# Side-chain replacements in a minibinder against a Xanthomonas DUF4279 protein

The target was a DUF4279 domain-containing protein from Xanthomonas.

Target sequence: MTEDSYKISLRIWHPTSSSSTIVDEVGLKSNFLQSVGDRRKNPNGNELDGFYKQSYCTFSIAEKVCGCFVDGLNSALPLLKEKRDYFSQVRREGGRLDLFVGVFVESSSGFILKYVDMGALADLGIDLSVEFYI

Starting minibinder sequence: MKEVKWKNEEDMEKSIYAAAKALKIGESIIAYRDSKKGMEVYAKKEADGILTLSVDINTKDKKEFKAYTFKDIDSLIKKVKEIINS

This is the structural model for those sequences.
């Protein structure tokens, strides 16, 4: 394969809202859920020491797609804009959120993130986190 | 869930280190599995710089569980080596 691919996730950290509350508000396919106050457990369900001090939830925006991630971001913006008020609520309650982009690099490549798209993310209060995998 | 595999002890340390370093919060890897002992050893990233190693032994004769917390990957790997050699 000679073409880059990417995945995009919405990630939310919240100090007081449960994972079920976050899931209901976001309404997207979840990838990972961890609720504040739950007992830490290993993969087989055995209890570890302590409780989670915040919820951490991730949601699928784009599942491994060929091409440049900027196209996937642009496609997702209308959906994210529908959730603006909730995102603001998360931040007011002490939480944070970002879009996580994983880029699977096949060759030397780059991208252009247009200022309109940067403005849209800023208006939503969402950071962009990009990781490159070779 | 990714299972770490290796050919020898030097390869084991490198393989576990790379897999553990790549973990995101809430993710786990299988650091070691021994089907004859019914043993599975998990490494989980709990927070930035905090890892949990847990050892599950599950056979028809016994069920055992132990967990350890580490603030660095090298200490976690040392414990895995102790478990493999025990």
């Amino acid at each position: 394969m000679t073409e880059d691919s990417y995945k995009i996730s919405l990630r939310i950290w919240h100090p007081t809202s449960s994972s079920s509350t976050i899931v209901d508000e976001v309404g997207l396919k979840s990838n990972f859920l961890q609720s504040v106050g739950d007992r830490r457990k290993n993969p087989n369900g055995n209890e570890l020491d302590g409780f989670y001090k915040q919820s951490y939830c991730t949601f699928s925006i784009a599942e491994k797609v060929c091409g440049c991630f900027v196209d996937g971001l642009n496609s997702a913006l209308p959906l994210l804009k529908e959730k603006r008020d909730y995102f603001s609520q998360v931040r007011r309650e002490g939480g944070r959120l970002d879009l996580f982009v994983g880029v699977f690099v096949e060759s030397s490549s780059g991208f252009i993130l247009k200022y309109v798209d940067m403005g849209a993310l800023a208006d939503l209060g969402i950071d962009l986190s990009v990781e490159f995998y070779i | 869930m990714k299972e770490v595999k290796w050919k020898n002890e030097e390869d084991m340390e490198k393989s576990i280190y790379a897999a553990a370093k790549a973990l995101k919060i809430g993710e786990s890897i299988i650091a070691y599995r021994d089907s004859k002992k019914g043993m599975e050893v998990y490494a989980k990233k709990e927070a930035d710089g905090i890892l949990t190693l847990s050892v599950d032994i599950n056979t028809k004769d016994k069920k055992e569980f132990k967990a350890y917390t580490f603030k660095d990957i090298d200490s976690l790997i040392k414990k895995v080596k102790e478990i493999i050699n025990s």

All structures and changes in binding described here were computed, not measured.

## 1. Phenylalanine 65 to threonine

The first round changed phenylalanine 65 to threonine in the binder's fourth strand, where the ring had rested against target Asn46 and Glu47. Against the target, the threonine form was predicted to perform far better than the starting design, and it became the parent for subsequent replacements.

Thr65 still lay against target Asn46. Binder Ala67 now met target Leu48, and the Ala47 backbone hydrogen-bonded to target Trp13. Binder Lys44 traded a hydrogen bond to the target's Lys41 backbone for one to Gln34, while Lys24 lost a salt bridge with target Glu131. Such widespread changes suggested that a small, polar side chain let the binder settle differently.

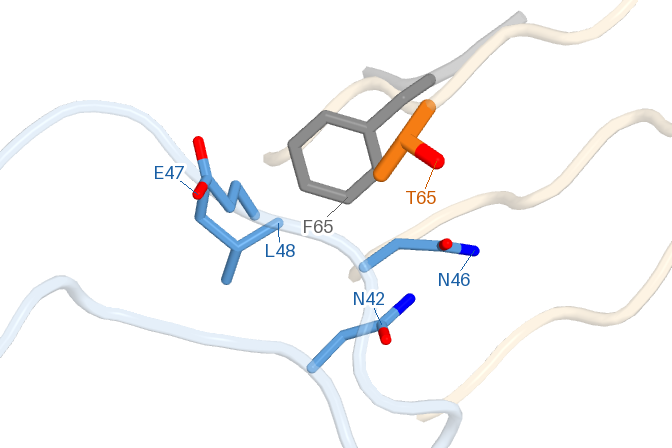
Phenylalanine 65 to threonine, with the old binder laid onto the new pose, the old side chain gray, the new one orange, and target Asn42, Asn46, Glu47 and Leu48 blue. Throughout, dashed lines are the polar contacts of just the one model drawn; a bond that most other predictions lack is treated as absent in the text.

## 2. Aspartate 48 to proline

Changing aspartate 48 to proline altered a binder loop residue that only grazed target Gln54. After this replacement, the binder was expected to bind far more loosely, and the parent was kept.

Pro48 made no lasting contact. Its neighbor Ala47 lost both its hydrogen bond to target Trp13 and its packing against target Tyr56, and binder Thr52 lost a hydrogen bond to target Arg40. Proline restricts the backbone and may have bent the loop out of register.

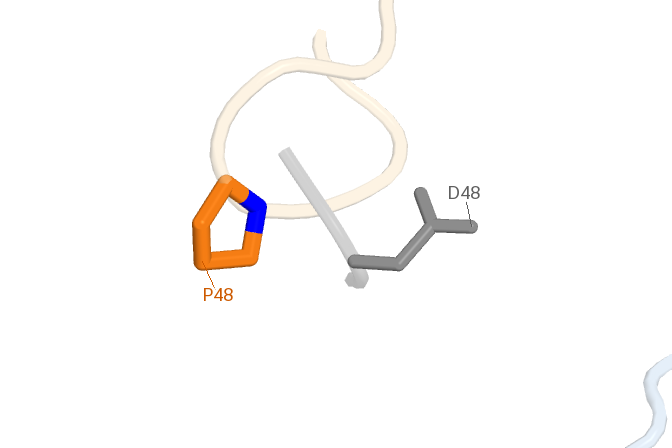
Aspartate 48 to proline, with the old binder laid onto the new pose and no target residue close enough to draw.

## 3. Alanine 67 to threonine

This round changed alanine 67 to threonine in the fourth strand, where the methyl group sat against target Leu48. Judged against the parent, the variant's predicted hold was far looser, and it was set aside.

No reliable bound arrangement emerged, so its contacts were unknown. A branched, partly polar side chain may have fitted poorly against the leucine.

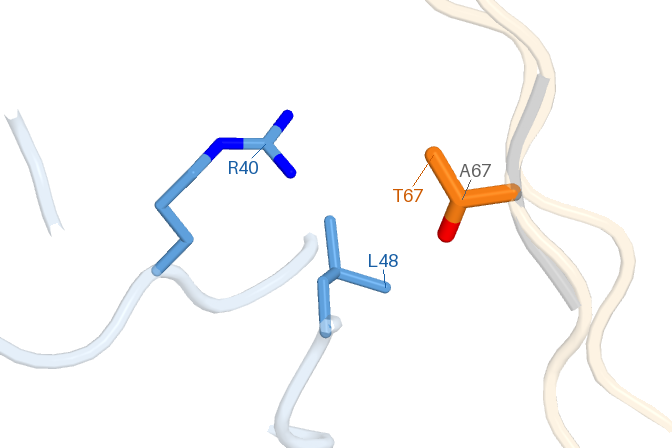
Alanine 67 to threonine, with the variant laid onto the earlier design's pose beside target Arg40 and Leu48.

## 4. Lysine 24 to alanine

The replacement of lysine 24 with alanine shortened a binder loop residue that lay against target Phe100. Against the target, the alanine form performed better than the parent in the prediction, and it was carried forward.

Ala24 kept that contact. Nearby, the binder's Ile25 backbone gained a hydrogen bond to target Tyr56, and Glu27 formed a salt bridge with target Lys7. A methyl group apparently sufficed against the aromatic ring, and removing a positive charge may have eased the approach to Lys7.

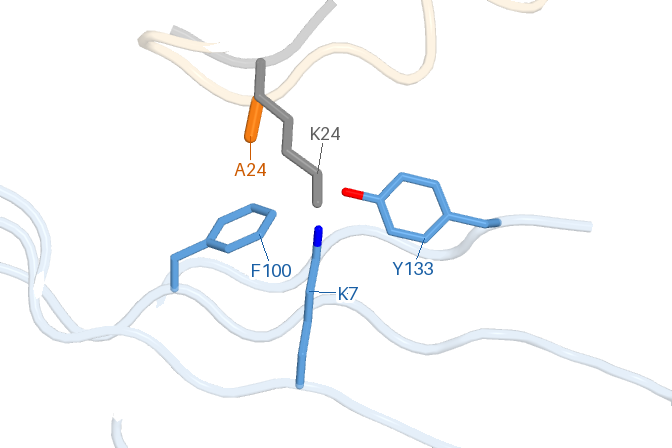
Lysine 24 to alanine, shown with target Lys7, Phe100 and Tyr133.

## 5. Serine 54 to leucine

In the third strand, changing serine 54 to leucine replaced a residue that both touched and hydrogen-bonded to target Asn42. Afterward, the binder was predicted to bind far more loosely, so serine stayed.

The variant could not be placed on the target with confidence. Leucine has no hydroxyl to offer the asparagine's amide, which plausibly contributed to the loss.

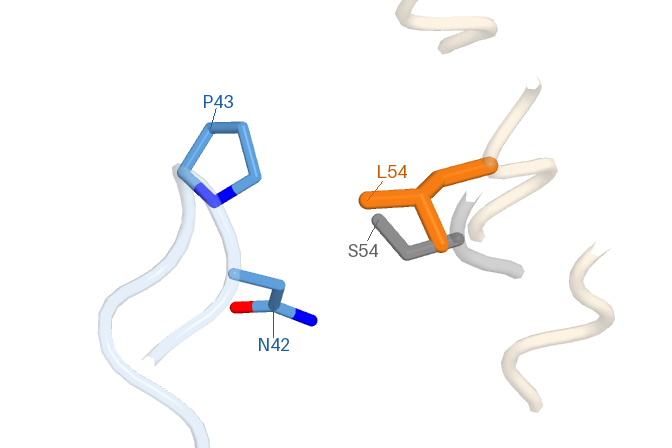
Serine 54 to leucine, beside target Asn42 and Pro43.

## 6. Aspartate 56 to tyrosine

Further along that strand, aspartate 56 was changed to tyrosine. The aspartate had hydrogen-bonded to target Asn42, Asn44 and Asn46. Compared with the parent, the variant had a far looser computed hold and was dropped.

Its bound position was uncertain. A compact carboxylate can accept hydrogen bonds from several directions, a role that a bulky ring probably could not fill in this asparagine-rich target loop.

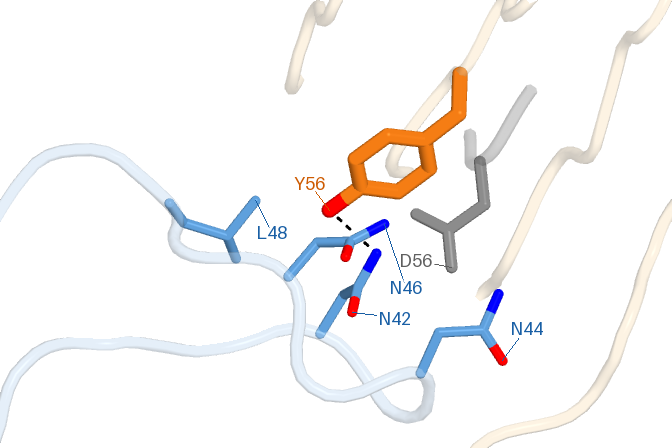
Aspartate 56 to tyrosine, with target Asn42, Asn44, Asn46 and Leu48.

## 7. Glutamate 46 to aspartate

Changing glutamate 46 to aspartate shortened the second-strand residue that formed a salt bridge with target Arg40. The aspartate form was predicted to perform far worse against the target, and the parent stood.

The salt bridge survived, so the contacts did not explain the result. The shorter side chain may have reached the arginine only with strain.

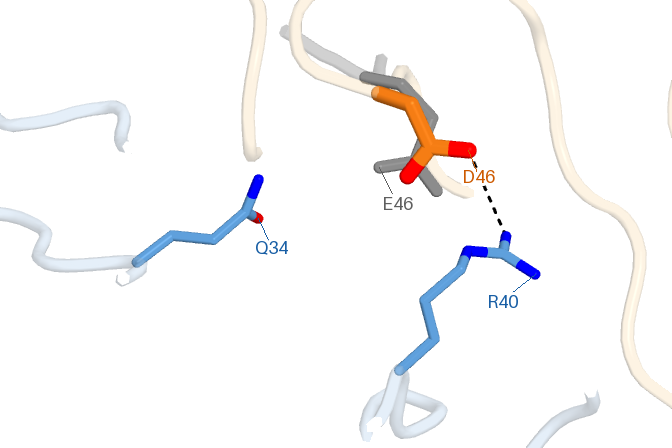
Glutamate 46 to aspartate, near target Gln34 and Arg40.

## 8. Lysine 63 to glutamine

This round changed lysine 63 to glutamine at a fourth-strand position that just brushed target Asn46. After the replacement, the binder was expected to bind about as before, and the parent was retained.

Gln63 had no persistent partner on the target, suggesting a peripheral position whose charge mattered little.

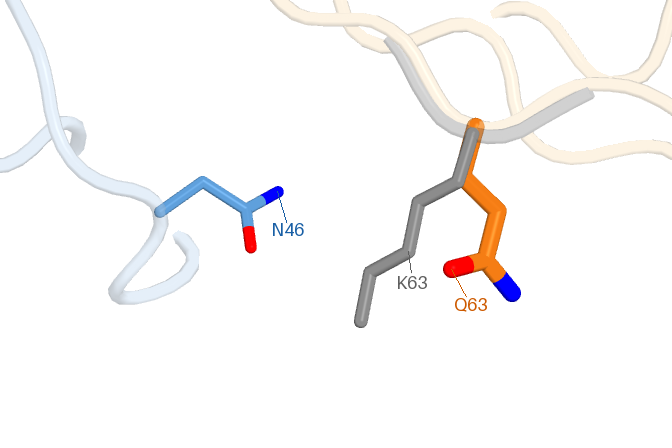
Lysine 63 to glutamine, shown with target Asn46.

## 9. Methionine 1 to valine

At the binder's amino terminus, methionine 1, which leaned on target Pro43, was changed to valine. Judged against the parent, the variant's modelled hold was looser, so methionine remained.

Val1 scarcely reached the proline. Methionine's longer, flexible chain probably covered the nonpolar ring better.

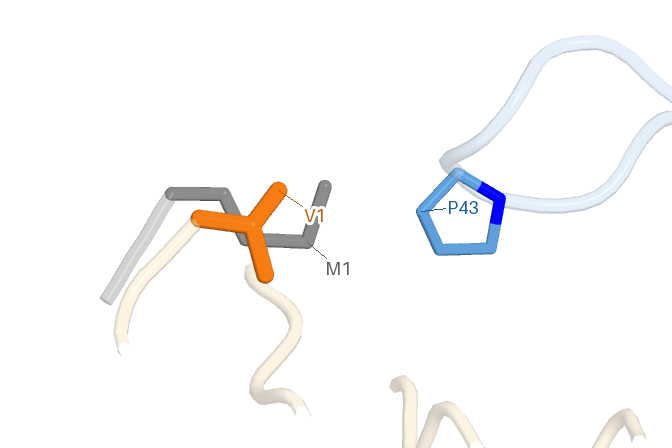
Methionine 1 to valine, beside target Pro43.

## 10. Lysine 44 to tyrosine

In the second strand, changing lysine 44 to tyrosine replaced a hydrogen-bond partner of target Gln34. Against the target, the tyrosine form was computed to perform on a par with the parent, and it was not adopted.

Tyr44 rested against target Pro43 instead. The new packing may have roughly offset the lost hydrogen bond.

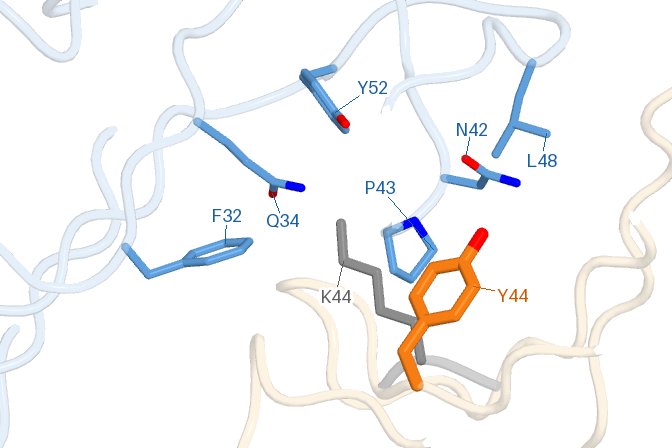
Lysine 44 to tyrosine, among target residues including Phe32, Gln34, Pro43 and Tyr52.

## 11. Leucine 23 to histidine

Leucine 23, a binder loop residue in marginal contact with target Glu131, was changed to histidine. The binder was then predicted to bind far more loosely, and leucine was kept.

No dependable pose was found, and so faint an original contact could hardly explain the loss. The leucine may have supported the binder's own fold in a way that polar histidine could not.

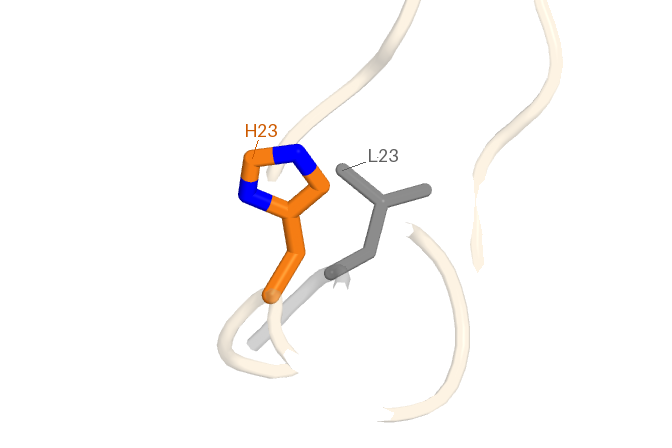
Leucine 23 to histidine, with no target residue near enough to draw.

## 12. Threonine 65 to isoleucine

Changing threonine 65 to isoleucine revisited the fourth-strand position beside target Asn46. Relative to the parent, the variant's predicted hold was far looser, so threonine stayed.

Ile65 still touched that asparagine, but binder Asp56 lost its hydrogen bond to target Asn44. Both isoleucine and phenylalanine ranked well below threonine, suggesting that larger, nonpolar side chains suited this polar loop poorly.

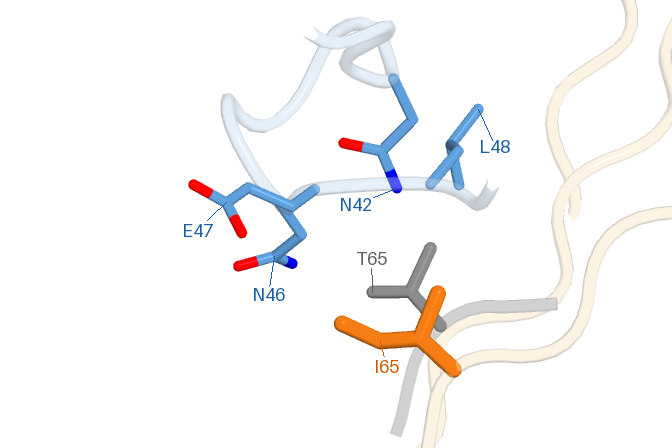
Threonine 65 to isoleucine, with target Asn42, Asn46, Glu47 and Leu48.

## 13. Isoleucine 25 to valine

This round changed isoleucine 25 to valine. The binder loop residue had packed against target Tyr56 and hydrogen-bonded to it through the backbone. Against the target, the valine form was predicted to perform far worse than the parent, and it was discarded.

Both interactions persisted, leaving the large drop unexplained by the contacts. Valine may simply have covered less of the target's surface.

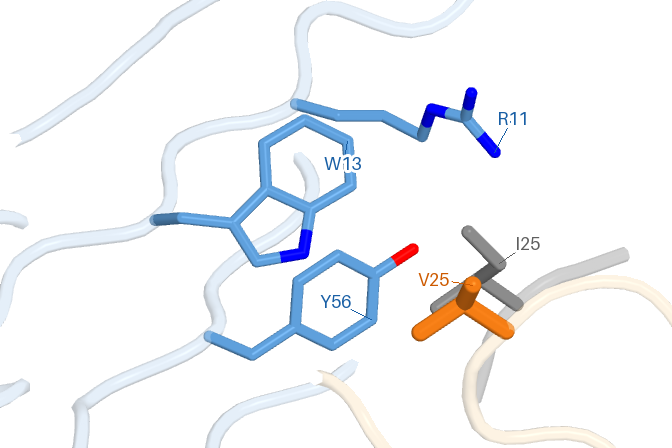
Isoleucine 25 to valine, near target Arg11, Trp13 and Tyr56.

## 14. Isoleucine 25 to lysine

At the same position against target Tyr56, isoleucine 25 was changed to lysine. After this replacement, the binder was expected to bind more tightly, and it became the parent.

Lys25 kept the packing and the backbone hydrogen bond, although its charge lay close to the likewise positive target Arg11. Binder Lys44 exchanged its hydrogen bond to target Gln34 for contact with Phe32. Together with the valine result, this suggested that reach mattered: lysine's long hydrocarbon stem may have lain along the tyrosine well enough to outweigh the repulsion.

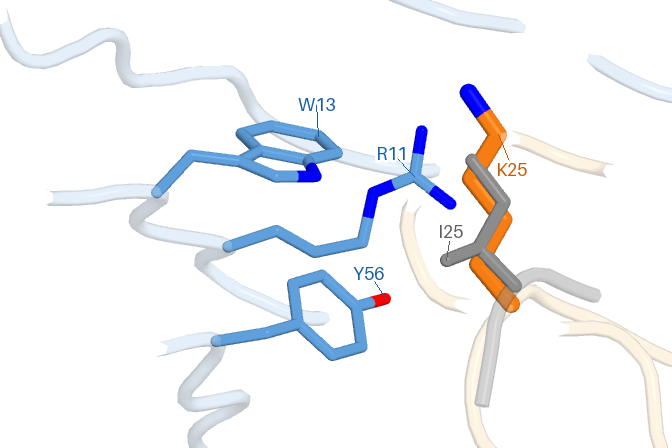
Isoleucine 25 to lysine, near target Arg11, Trp13 and Tyr56.

## 15. Glycine 26 to aspartate

Changing glycine 26 to aspartate added a side chain where the binder's first strand skimmed target Phe32 and Tyr56. Judged against the parent, the variant's computed hold was looser, and glycine was retained.

Asp26 pressed against both rings. Binder Lys25 gained contact with target Trp13 but lost its backbone hydrogen bond to Tyr56, while binder Lys44 shifted from target Phe32 to Pro43. A carboxylate probably paid a price for shedding water beside aromatic rings, and it may have displaced the neighboring backbone.

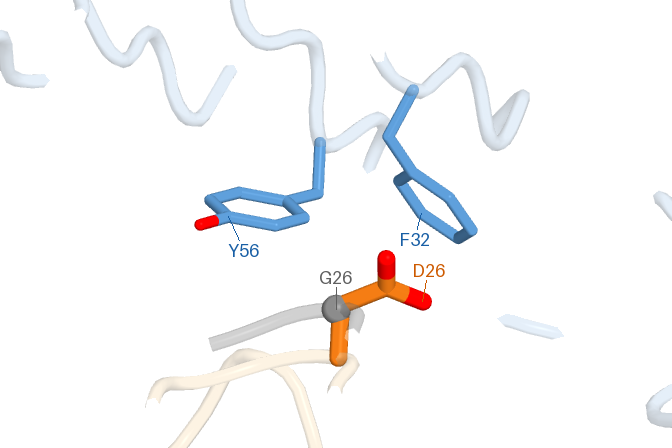
Glycine 26 to aspartate, beside target Phe32 and Tyr56.

## 16. Serine 54 to tyrosine

Serine 54, hydrogen-bonded from the third strand to target Asn42, was changed to tyrosine. The tyrosine form was predicted to perform worse against the target than the parent, and it was not kept.

Tyr54 lay against target Asn42, Pro43 and Leu48 but lacked the serine's hydrogen bond. Binder Thr65 gained a hydrogen bond to target Asn42, and Lys44 met target Pro43. However, binder Glu46 lost its salt bridge with target Arg40, and Ala67 parted from target Leu48. As with leucine, added bulk seemed a poor exchange for a small, well-placed hydroxyl.

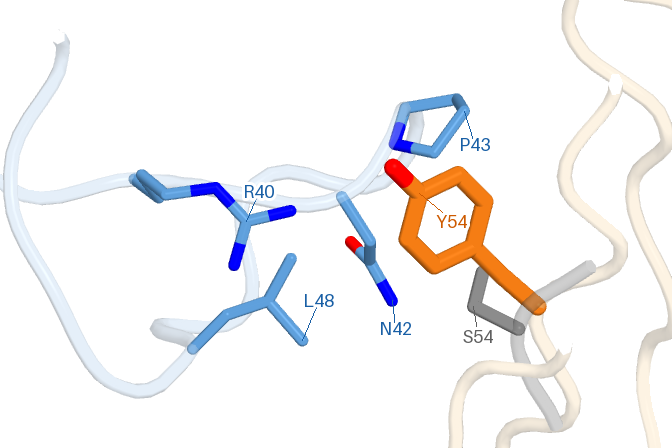
Serine 54 to tyrosine, with target Arg40, Asn42, Pro43 and Leu48.

## 17. Aspartate 56 to asparagine

Changing aspartate 56 to asparagine neutralized the third-strand residue that hydrogen-bonded to target Asn42, Asn44 and Asn46. After the replacement, the binder was predicted to bind more loosely, and the parent stood.

Asn56 bonded only to target Asn42, and binder Ser54 lost its own bond to that residue. Since asparagine is similar in size to aspartate, the network probably depended on the carboxylate's charge and acceptor oxygens as well as its compactness.

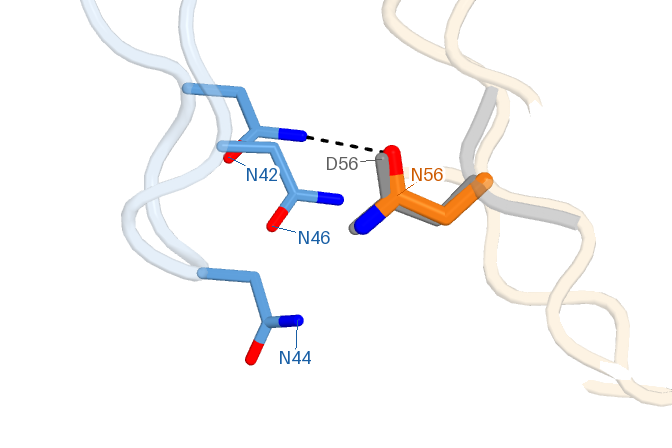
Aspartate 56 to asparagine, with target Asn42, Asn44 and Asn46.

## The resulting design and the target's preferences

The best-ranked design was that of round 14, which combined phenylalanine 65 to threonine, lysine 24 to alanine and isoleucine 25 to lysine. It was predicted to bind far better than the start, with a confidently modelled interface.

Final sequence: MKEVKWKNEEDMEKSIYAAAKALAKGESIIAYRDSKKGMEVYAKKEADGILTLSVDINTKDKKETKAYTFKDIDSLIKKVKEIINS

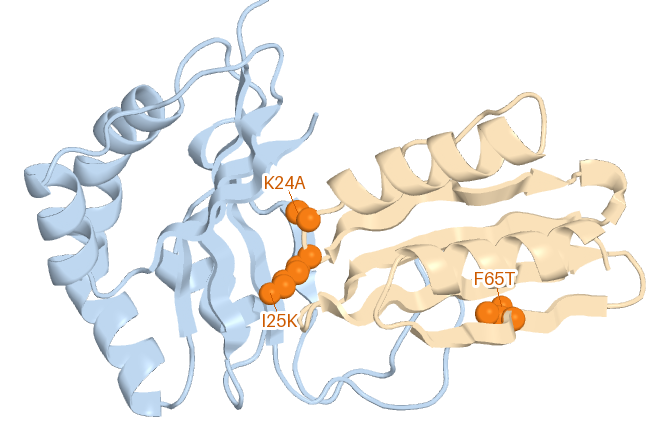
The whole final complex, with the target pale blue, the binder pale orange and the side chains that differ from the start as orange spheres.

Opposite the target's Asn42, Asn44 and Asn46, the predictions favored small, polar binder residues: Ser54, Asp56 and Thr65, the last hydrogen-bonded to Asn46 in the final complex. Around these, they favored alanine at 67 against target Leu48, a full-length glutamate at 46 for target Arg40, and methionine at 1 against target Pro43, which binder Ser28 and Tyr42 also touched.

On the target's strands, the predictions favored alanine at binder position 24 against Phe100, a long side chain at 25 along Tyr56, and glycine over aspartate at 26. Binder Glu27 paired with target Lys7, the Ala47 backbone bonded to target Trp13, and Ala22 met target Tyr133, although these positions were never varied. Binder positions 44 and 63 each tolerated the replacement tried.

The predictions disfavored bulky or nonpolar residues facing the asparagine loop, loss of the charge at binder position 56, and shorter side chains at 1, 25 and 46. They also weighed heavily against proline at 48 and histidine at 23, even though those binder positions hardly touched the target.